User: How does this starting minibinder sit on its target, a WYL domain-containing protein from Gammaproteobacteria?

Target: MLLSRGETTRDIVPHTLVDNGLRWHIRAFDRKHSEFRDFVLTRIKAASVLEDSTLSLSVIKESELETQDRQWNRFVELELVPHPRIEHSEAIELEYGMTGGVLKVEIRAATAGYLLRQWHVDCSSEHSLMGFEYQLWLRNSQALYGVTNLNLAPGRTS

Starting design: MSKVIKEKNRGIYLYEGVDDELLELLKKTSGASADVIKTIEKAFKSAEPKRVVIELLGDSNPEQ

Co-folded model of the target and the binder:
């Protein structure tokens, strides 16, 4: 039972910051998992910059740079409409400045889930969420195919 | 075009980037330690990408 695990240490190559209205994140390549991930800043206990060294094995690879972050560089167009349960949708349309009853939002795949959560967008195929906060429905869920950061998108089932 | 809607009456603040204004907002609002913020600034103000070693308090992102 004697685990000494201070190994929540990660060697990362950060490329941007994201504030999703709830928490600040640093987006970076995580060398442990060979993937780009968002790290919540308040969950970082300590950090230090590693100075470049003469060891060639420590060289940052092109695959670790922002240009290779496919979720960051892919944009999706979300089509948001007043929730079908809303009886007088014209108020929602005014509040969001909708054109033709739809608000089209272009956003990075990497951050789409944050927006969908923050705006309380019902992302279920049957527009089935019942809370008062769900004044919007995502009518084009196919736009989220291949998007990975969706754990907080309301109404999605895995 | 990654323009994010940033209006209070719509309830969203989605900011992204690494400019000085955002770094100042980070300092004022993030709750991160001074050492973490200083490290982030050092890494992003460098002309070249940098490796950063971080130590986590467990789940690195409960929102993913």
């Amino acid at each position: 039972m004697l685990l000494s695990r201070g190994e929540t240490t990660r060697d990362i190559v950060p490329h941007t910051l994201v504030d999703n209205g709830l928490r600040w994140h640093i987006r970076a390549f995580d060398r442990k998992h060979s993937e780009f991930r968002d790290f919540v800043l308040t969950r970082i206990k300590a950090a230090s910059v590693l100075e470049d060294s003469t060891l060639s094995l420590s060289v940052i690879k092109e695959s670790e740079l922002e240009t290779q972050d496919r979720q960051w560089n892919r944009f999706v167009e979300l089509e948001l409409v007043p929730h079908p349960r809303i009886e007088h949708s014209e108020a929602i349309e005014l509040e969001y400045g909708m054109t033709g009853g739809v608000l089209k939002v272009e956003i990075r795949a990497a951050t789409a889930g944050y927006l969908l959560r923050q705006w309380h967008v019902d992302c279920s195929s049957e527009h089935s969420l019942m809370g008062f906060e769900y004044q919007l429905w995502l009518r084009n869920s196919q736009a989220l195919y291949g998007v990975t950061n969706l754990n907080l998108a309301p109404g999605r089932t895995s | 075009m990654s323009k994010v809607i940033k209006e209070k009456n719509r309830g969203i603040y989605l900011y992204e980037g690494v400019d000085d204004e955002l770094l100042e907002l980070l300092k004022k609002t993030s709750g991160a330690s001074a050492d973490v913020i200083k490290t982030i600034e050092k890494a992003f103000k460098s002309a070249e990408p940098k490796r950063v070693v971080i130590e986590l308090l467990g789940d690195s992102n409960p929102e993913q």

Model: Every structure and outcome discussed here is computed, not measured. The binder's third strand, Val52 to Leu56, pairs with target strands on both sides, resting Ile54 against target Ile12, Phe39 and Ile44. Its second strand pairs with target Asp19. The first helix gathers leucines around target Trp24, the second sets Ile40 against target Leu17 and Leu41, and the tail reaches target Arg23. This design is our first template, meaning the best so far, against which each mutant is compared.

User: What does p.Leu57Lys do to the binder?

Model: It ranks about the same. This loop residue keeps its backbone pairing with target Arg43 and adds a hydrogen bond to the backbone of target Thr42. Lysine's long stem may stand in for leucine.

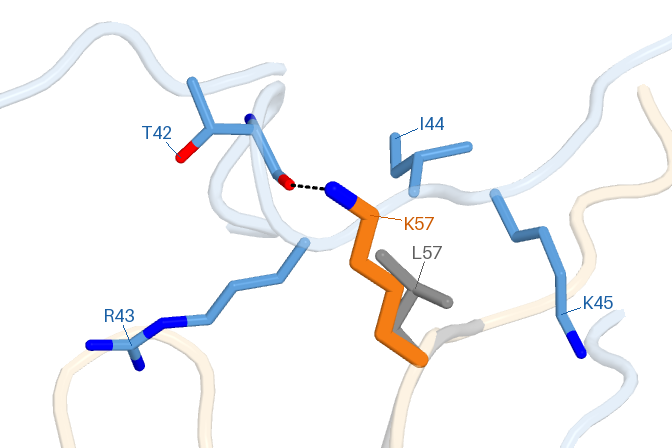
The p.Leu57Lys site, with the old side chain gray, the new one orange, and target Thr42 to Lys45 blue. Here and below, any dashes link polar atoms that lie close in one sampled model; the text follows the consensus of the predictions, so the two can differ.

User: And p.Ala32Glu/p.Val53Ile/p.Leu57Gln?

Model: The combination is computed to be neutral. Glu32 still meets target Leu41, Ile53 additionally reaches target Asp11, and Gln57 bonds to the backbone of target Thr42. Contacts lost by the second helix may offset these gains.

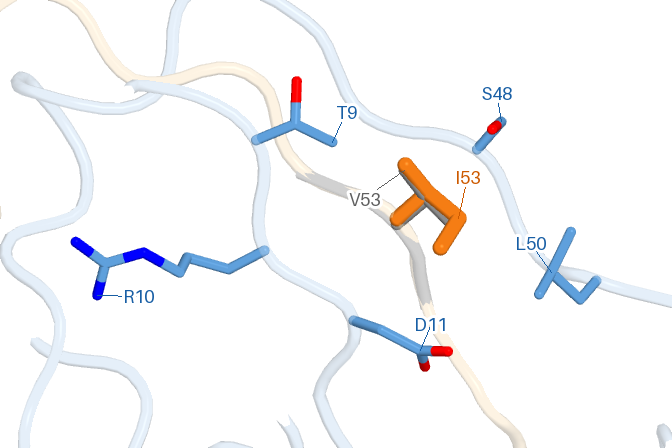
The p.Val53Ile site with target Asp11, Ser48 and Leu50.

User: What about p.Leu26Arg, in the first helix?

Model: It is predicted to impair binding. Leucine lies against target Trp24 and Leu41, whereas arginine forms a salt bridge with target Asp19, which loses its backbone pairing with binder Tyr15. The charge pair seems poor compensation for hydrophobic packing.

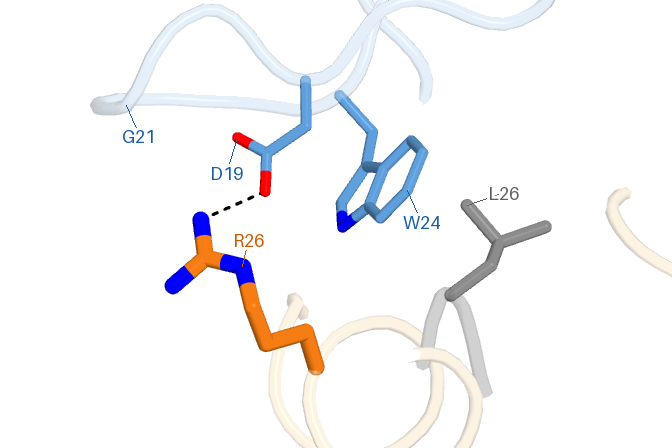
The p.Leu26Arg site with target Asp19 and Trp24, the old binder overlaid on the new pose.

User: And nearby p.Leu22Lys?

Model: The ranking hardly moves. Lysine only grazes target Trp24, where leucine sat snugly, while binder Val18 gains contact with target Leu17. That part of the tryptophan's cover appears dispensable.

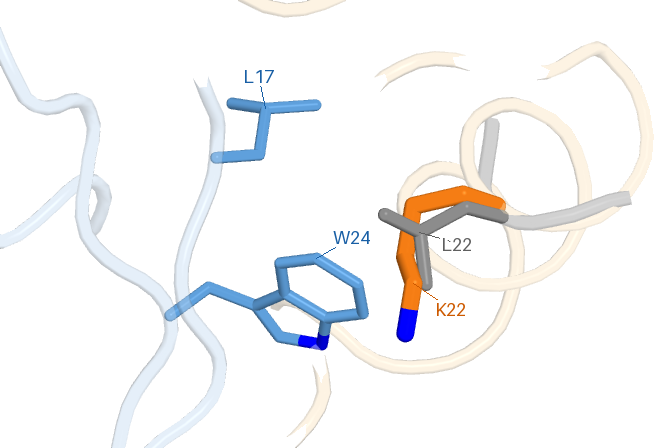
The p.Leu22Lys site with target Leu17 and Trp24.

User: How does p.Tyr15Pro/p.Glu16Arg/p.Ile54Asn fare?

Model: It ranks far worse, and the binder shifts. Pro15, lacking an amide hydrogen, loses the backbone pairing with target Asp19. Arg16 gives up the salt bridge to target Arg108, and polar Asn54 only skims target Phe39 and Ile44. Any of these could contribute.

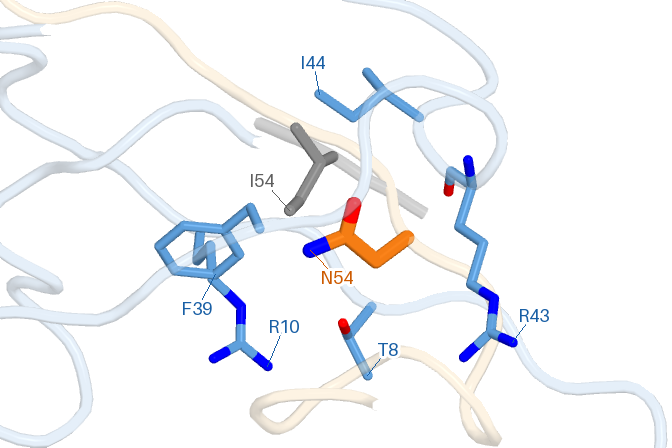
The p.Ile54Asn site with target Arg10, Phe39 and Ile44, the old binder overlaid on the new pose.

User: What happens with p.Leu57Phe?

Model: Predicted binding is essentially unchanged. The ring adds contact with target Ile44, and the backbone still pairs with target Arg43. That pairing survives lysine and glutamine too, suggesting the side chain matters little.

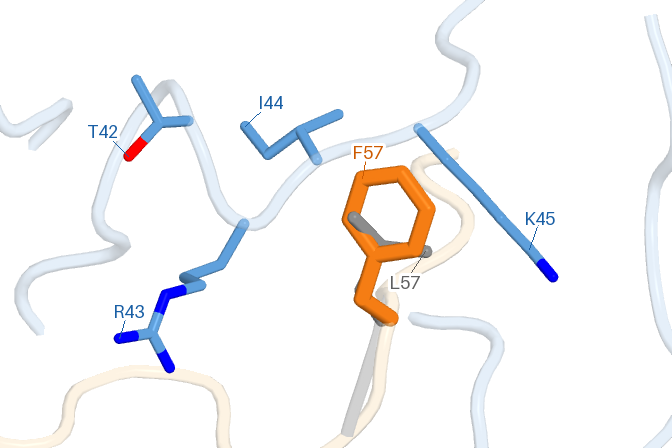
The p.Leu57Phe site with target Arg43, Ile44 and Lys45.

User: And the loop mutations p.Val18Ala/p.Lys50Arg/p.Pro62Val?

Model: Together they rank level with the template. Binder position 18 remains peripheral, Arg50 adds a salt bridge to target Glu51, and position 62 trades target Arg43 for Phe39. The contacts leave unclear why the added bridge brings no net gain.

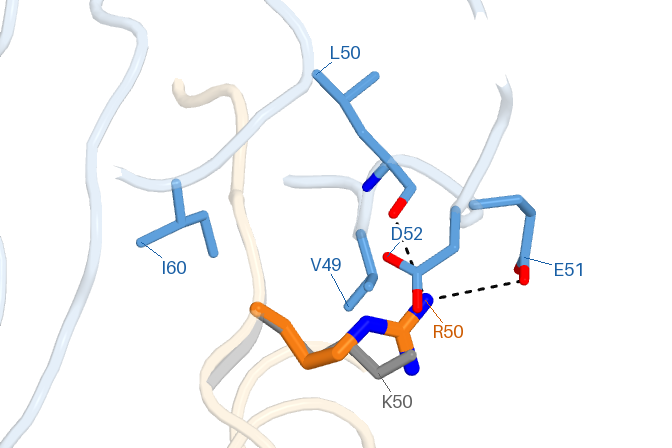
The p.Lys50Arg site with target Val49, Leu50 and Glu51.

User: What does p.Val52Ile do?

Model: It is computed to be neutral. Both branched residues suit a strand, pair with target Ile12 and touch target Pro14, so the extra carbon apparently adds little.

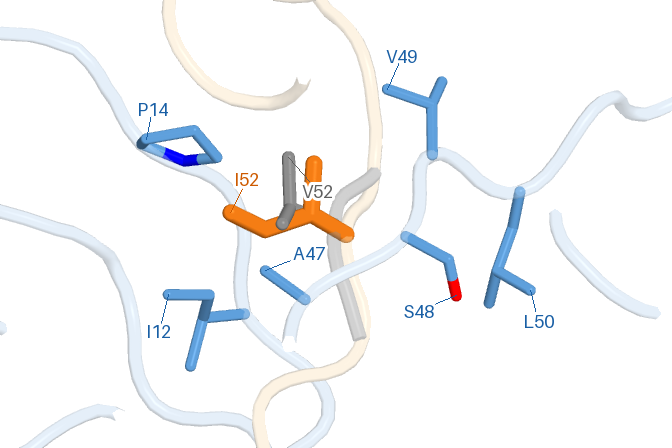
The p.Val52Ile site with target Ile12 and Pro14.

User: And p.Pro62Ser, in the tail?

Model: It ranks about the same. Proline's packing against target Arg43 gives way to a hydrogen bond from serine's backbone, plausibly an even exchange.

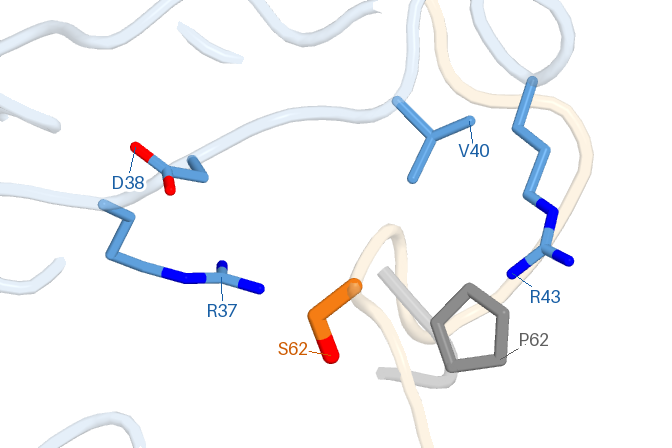
The p.Pro62Ser site with target Val40 and Arg43.

User: How does p.Ile40Gly fare, in the second helix?

Model: It is computed to be strongly unfavorable. Isoleucine rests against target Leu17 and Leu41, but glycine makes no lasting contact, and binder Ala32 also leaves target Leu41. Glycine probably leaves a hydrophobic gap and may loosen the helix.

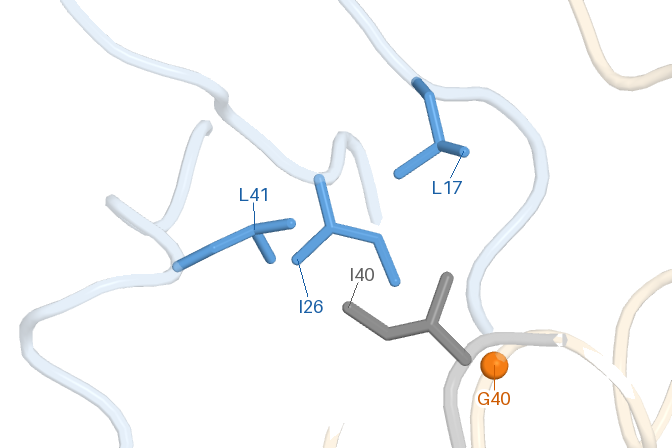
The p.Ile40Gly site with target Leu17, Ile26 and Leu41.

User: What about p.Glu63Val, in the tail?

Model: It is predicted to improve binding. Glutamate hydrogen-bonds to target Asn20 and His25 and forms a salt bridge with target Arg23, while valine merely brushes target Val40. However, the binder resettles, bringing its Arg10 against target Val105 and Trp119 and its Ile12 against target Asn20. Releasing the tail may allow a better fit elsewhere. This mutant becomes the template.

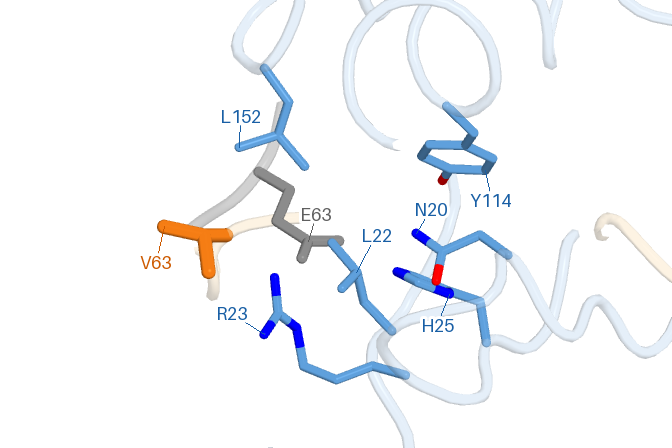
The p.Glu63Val site with target Asn20, Arg23 and His25.

User: What does p.Tyr13Lys do on that template?

Model: It ranks about the same. In the new pose, binder position 13 supplies the second strand's backbone pairing with target Asp19. Lysine keeps that pairing and loses only the ring's packing there, which appears expendable.

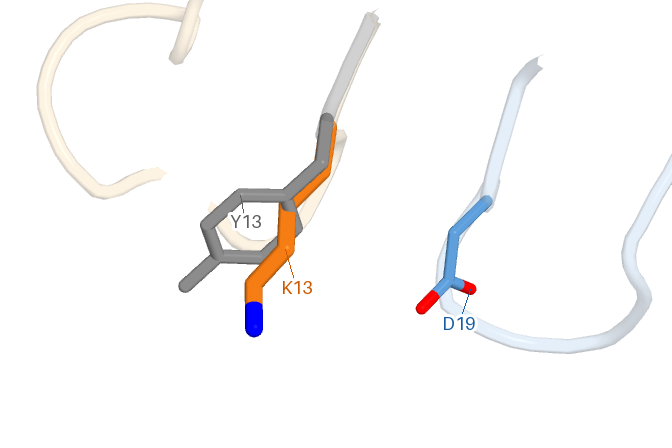
The p.Tyr13Lys site with target Asp19.

User: And p.Leu25Ile/p.Val53Pro/p.Asp59Asn?

Model: This mutant ranks worse. Ile25 draws away from target Trp24, while Asn59 in the tail gains backbone pairing with target Arg43. Position 53 now pairs with target Leu50 instead of Ser48, and binder Ile54 with target Ile12. Proline may be pushing the third strand out of register, though its effect is not isolated.

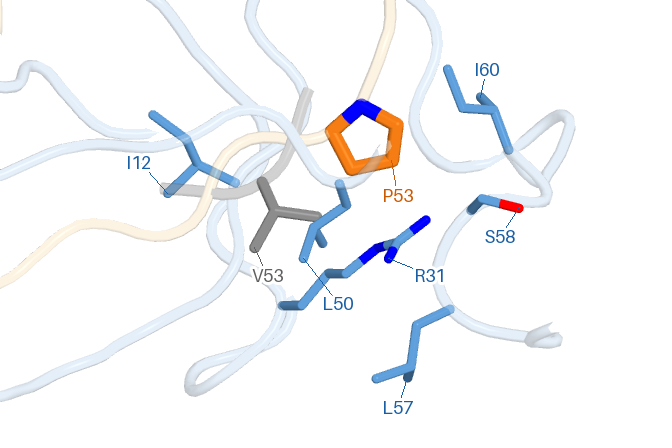
The p.Val53Pro site with target Arg31, Leu50 and Ile60, the old binder overlaid on the new pose.

User: What happens with p.Leu22Phe/p.Pro49Ala/p.Leu56Phe?

Model: It is predicted to impair binding greatly. Phe22 scarcely reaches target Trp24, and Ala49 loosens a loop's hold on target Leu65. Phe56 keeps target Phe39 but exchanges target Arg10 for Arg43 and Ile44, and the binder moves. The bulkier rings or the loss of proline's rigidity could be responsible.

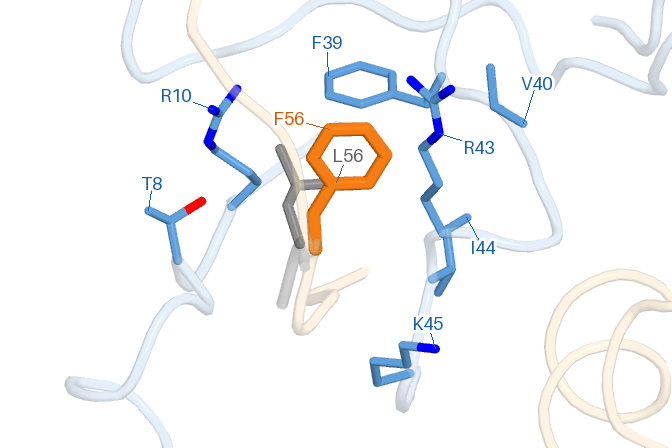
The p.Leu56Phe site with target Arg10, Phe39, Arg43 and Ile44.

User: And p.Gln64His, at the tail's tip?

Model: It is computed to be neutral. Histidine keeps glutamine's contact with target Leu152 and adds hydrogen bonds to target Arg23, Tyr114 and Asn149. Bonds made by a mobile chain end may be worth little.

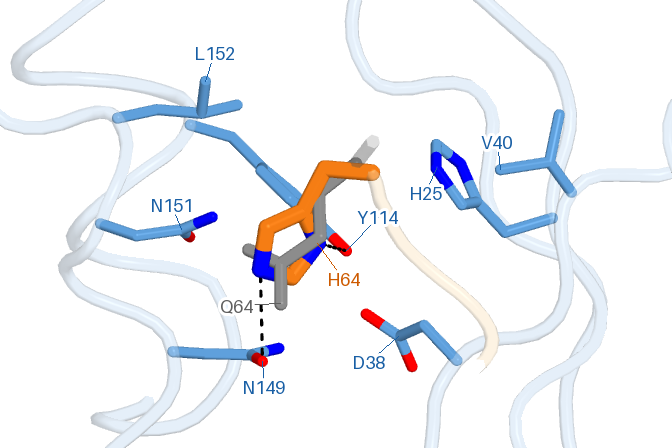
The p.Gln64His site with target Tyr114, Asn149 and Leu152.

User: How does p.Tyr13Lys/p.Leu14Ala/p.Gln64Asn fare?

Model: It ranks better and becomes the template. In the second strand, Lys13 still pairs with target Asp19, and Ala14 keeps target Trp72 while leaving target Val18. Asn64 retains target Leu152, adding contact with target Tyr114 and a backbone hydrogen bond to target Arg23. Binder Lys6 also gains a salt bridge to target Glu66. Since p.Tyr13Lys alone is neutral, the benefit probably involves one or both of the other mutations.

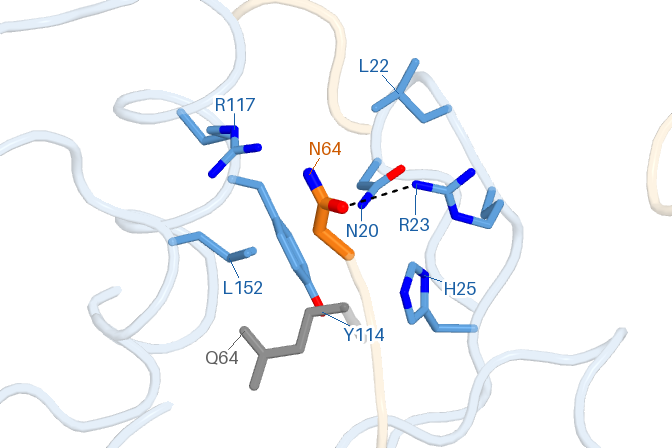
The p.Gln64Asn site with target Arg23, Tyr114 and Leu152.

User: What about p.Tyr15Phe, also in the second strand?

Model: It is computed to be unfavorable. Phenylalanine still meets target Trp24, but tyrosine's packing and backbone pairing with target Leu17 give way to a hydrogen bond to target Thr16. Binder Lys6 also loses its salt bridge. The contacts do not show why a missing hydroxyl has this effect.

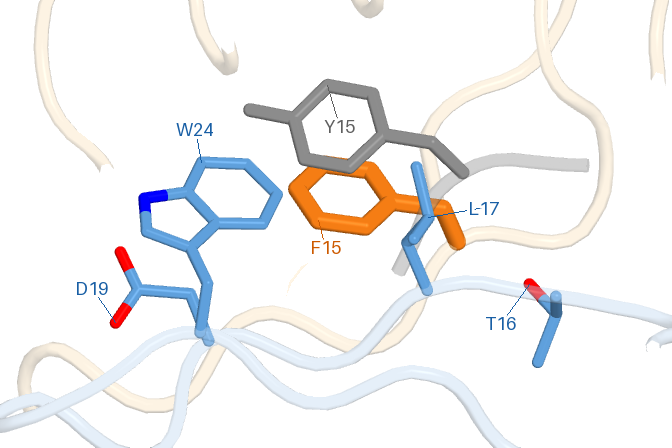
The p.Tyr15Phe site with target Thr16, Leu17 and Trp24.

User: And p.Ile54Asp?

Model: It ranks far worse. Isoleucine pairs with target Arg10 and nestles among target Ile12, Phe39, Ile44 and Ala47. Aspartate holds none of these, and the binder shifts, probably because burying a charge in that hydrophobic pocket is costly.

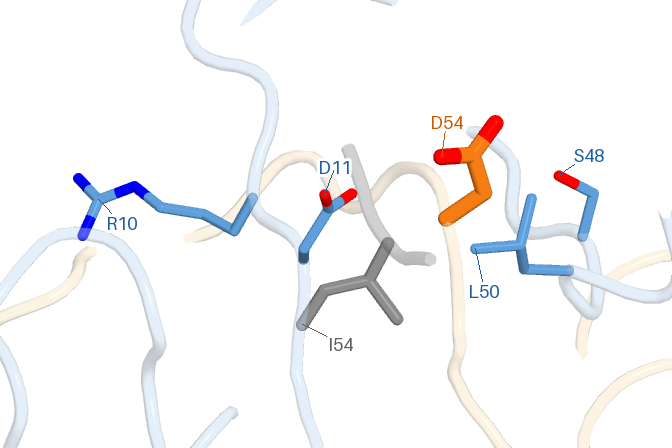
The p.Ile54Asp site with target Arg10, Asp11, Ser48 and Leu50, the old binder overlaid on the new pose.

User: Which design is best overall?

Model: The one carrying p.Tyr13Lys/p.Leu14Ala/p.Glu63Val/p.Gln64Asn. It ranks far better than the start, and its interface is predicted with confidence.

Final design: MSKVIKEKNRGIKAYEGVDDELLELLKKTSGASADVIKTIEKAFKSAEPKRVVIELLGDSNPVN

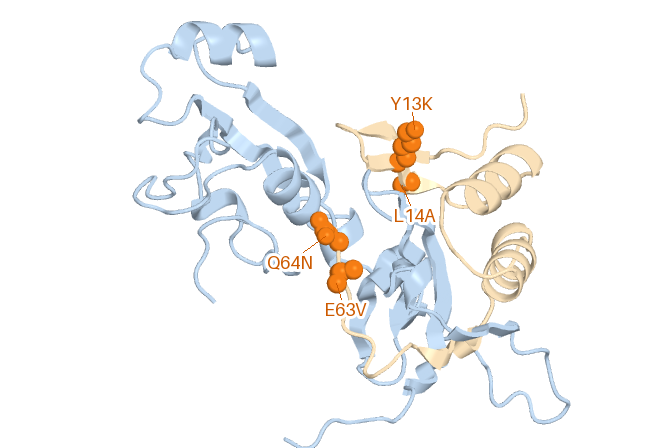
The final complex, with the target pale blue, the binder pale orange, and side chains that differ from the start as orange spheres.

User: So what does this target want from a binder?

Model: The predictions favor backbone pairing along the binder's second and third strands, supported by hydrophobic side chains: Ile54 in the pocket by target Phe39, Ile40 against target Leu17 and Leu41, and Leu26 on target Trp24. They prefer tyrosine to phenylalanine at binder position 15 and valine to glutamate at 63, and they favor Lys13, Ala14 and Asn64 as a set. Position 57 accepts varied side chains, and extra polar contacts in loops bring no reliable gain. The predictions argue against charges at binder positions 26 and 54, glycine at 40 and, less certainly, proline within the paired strands.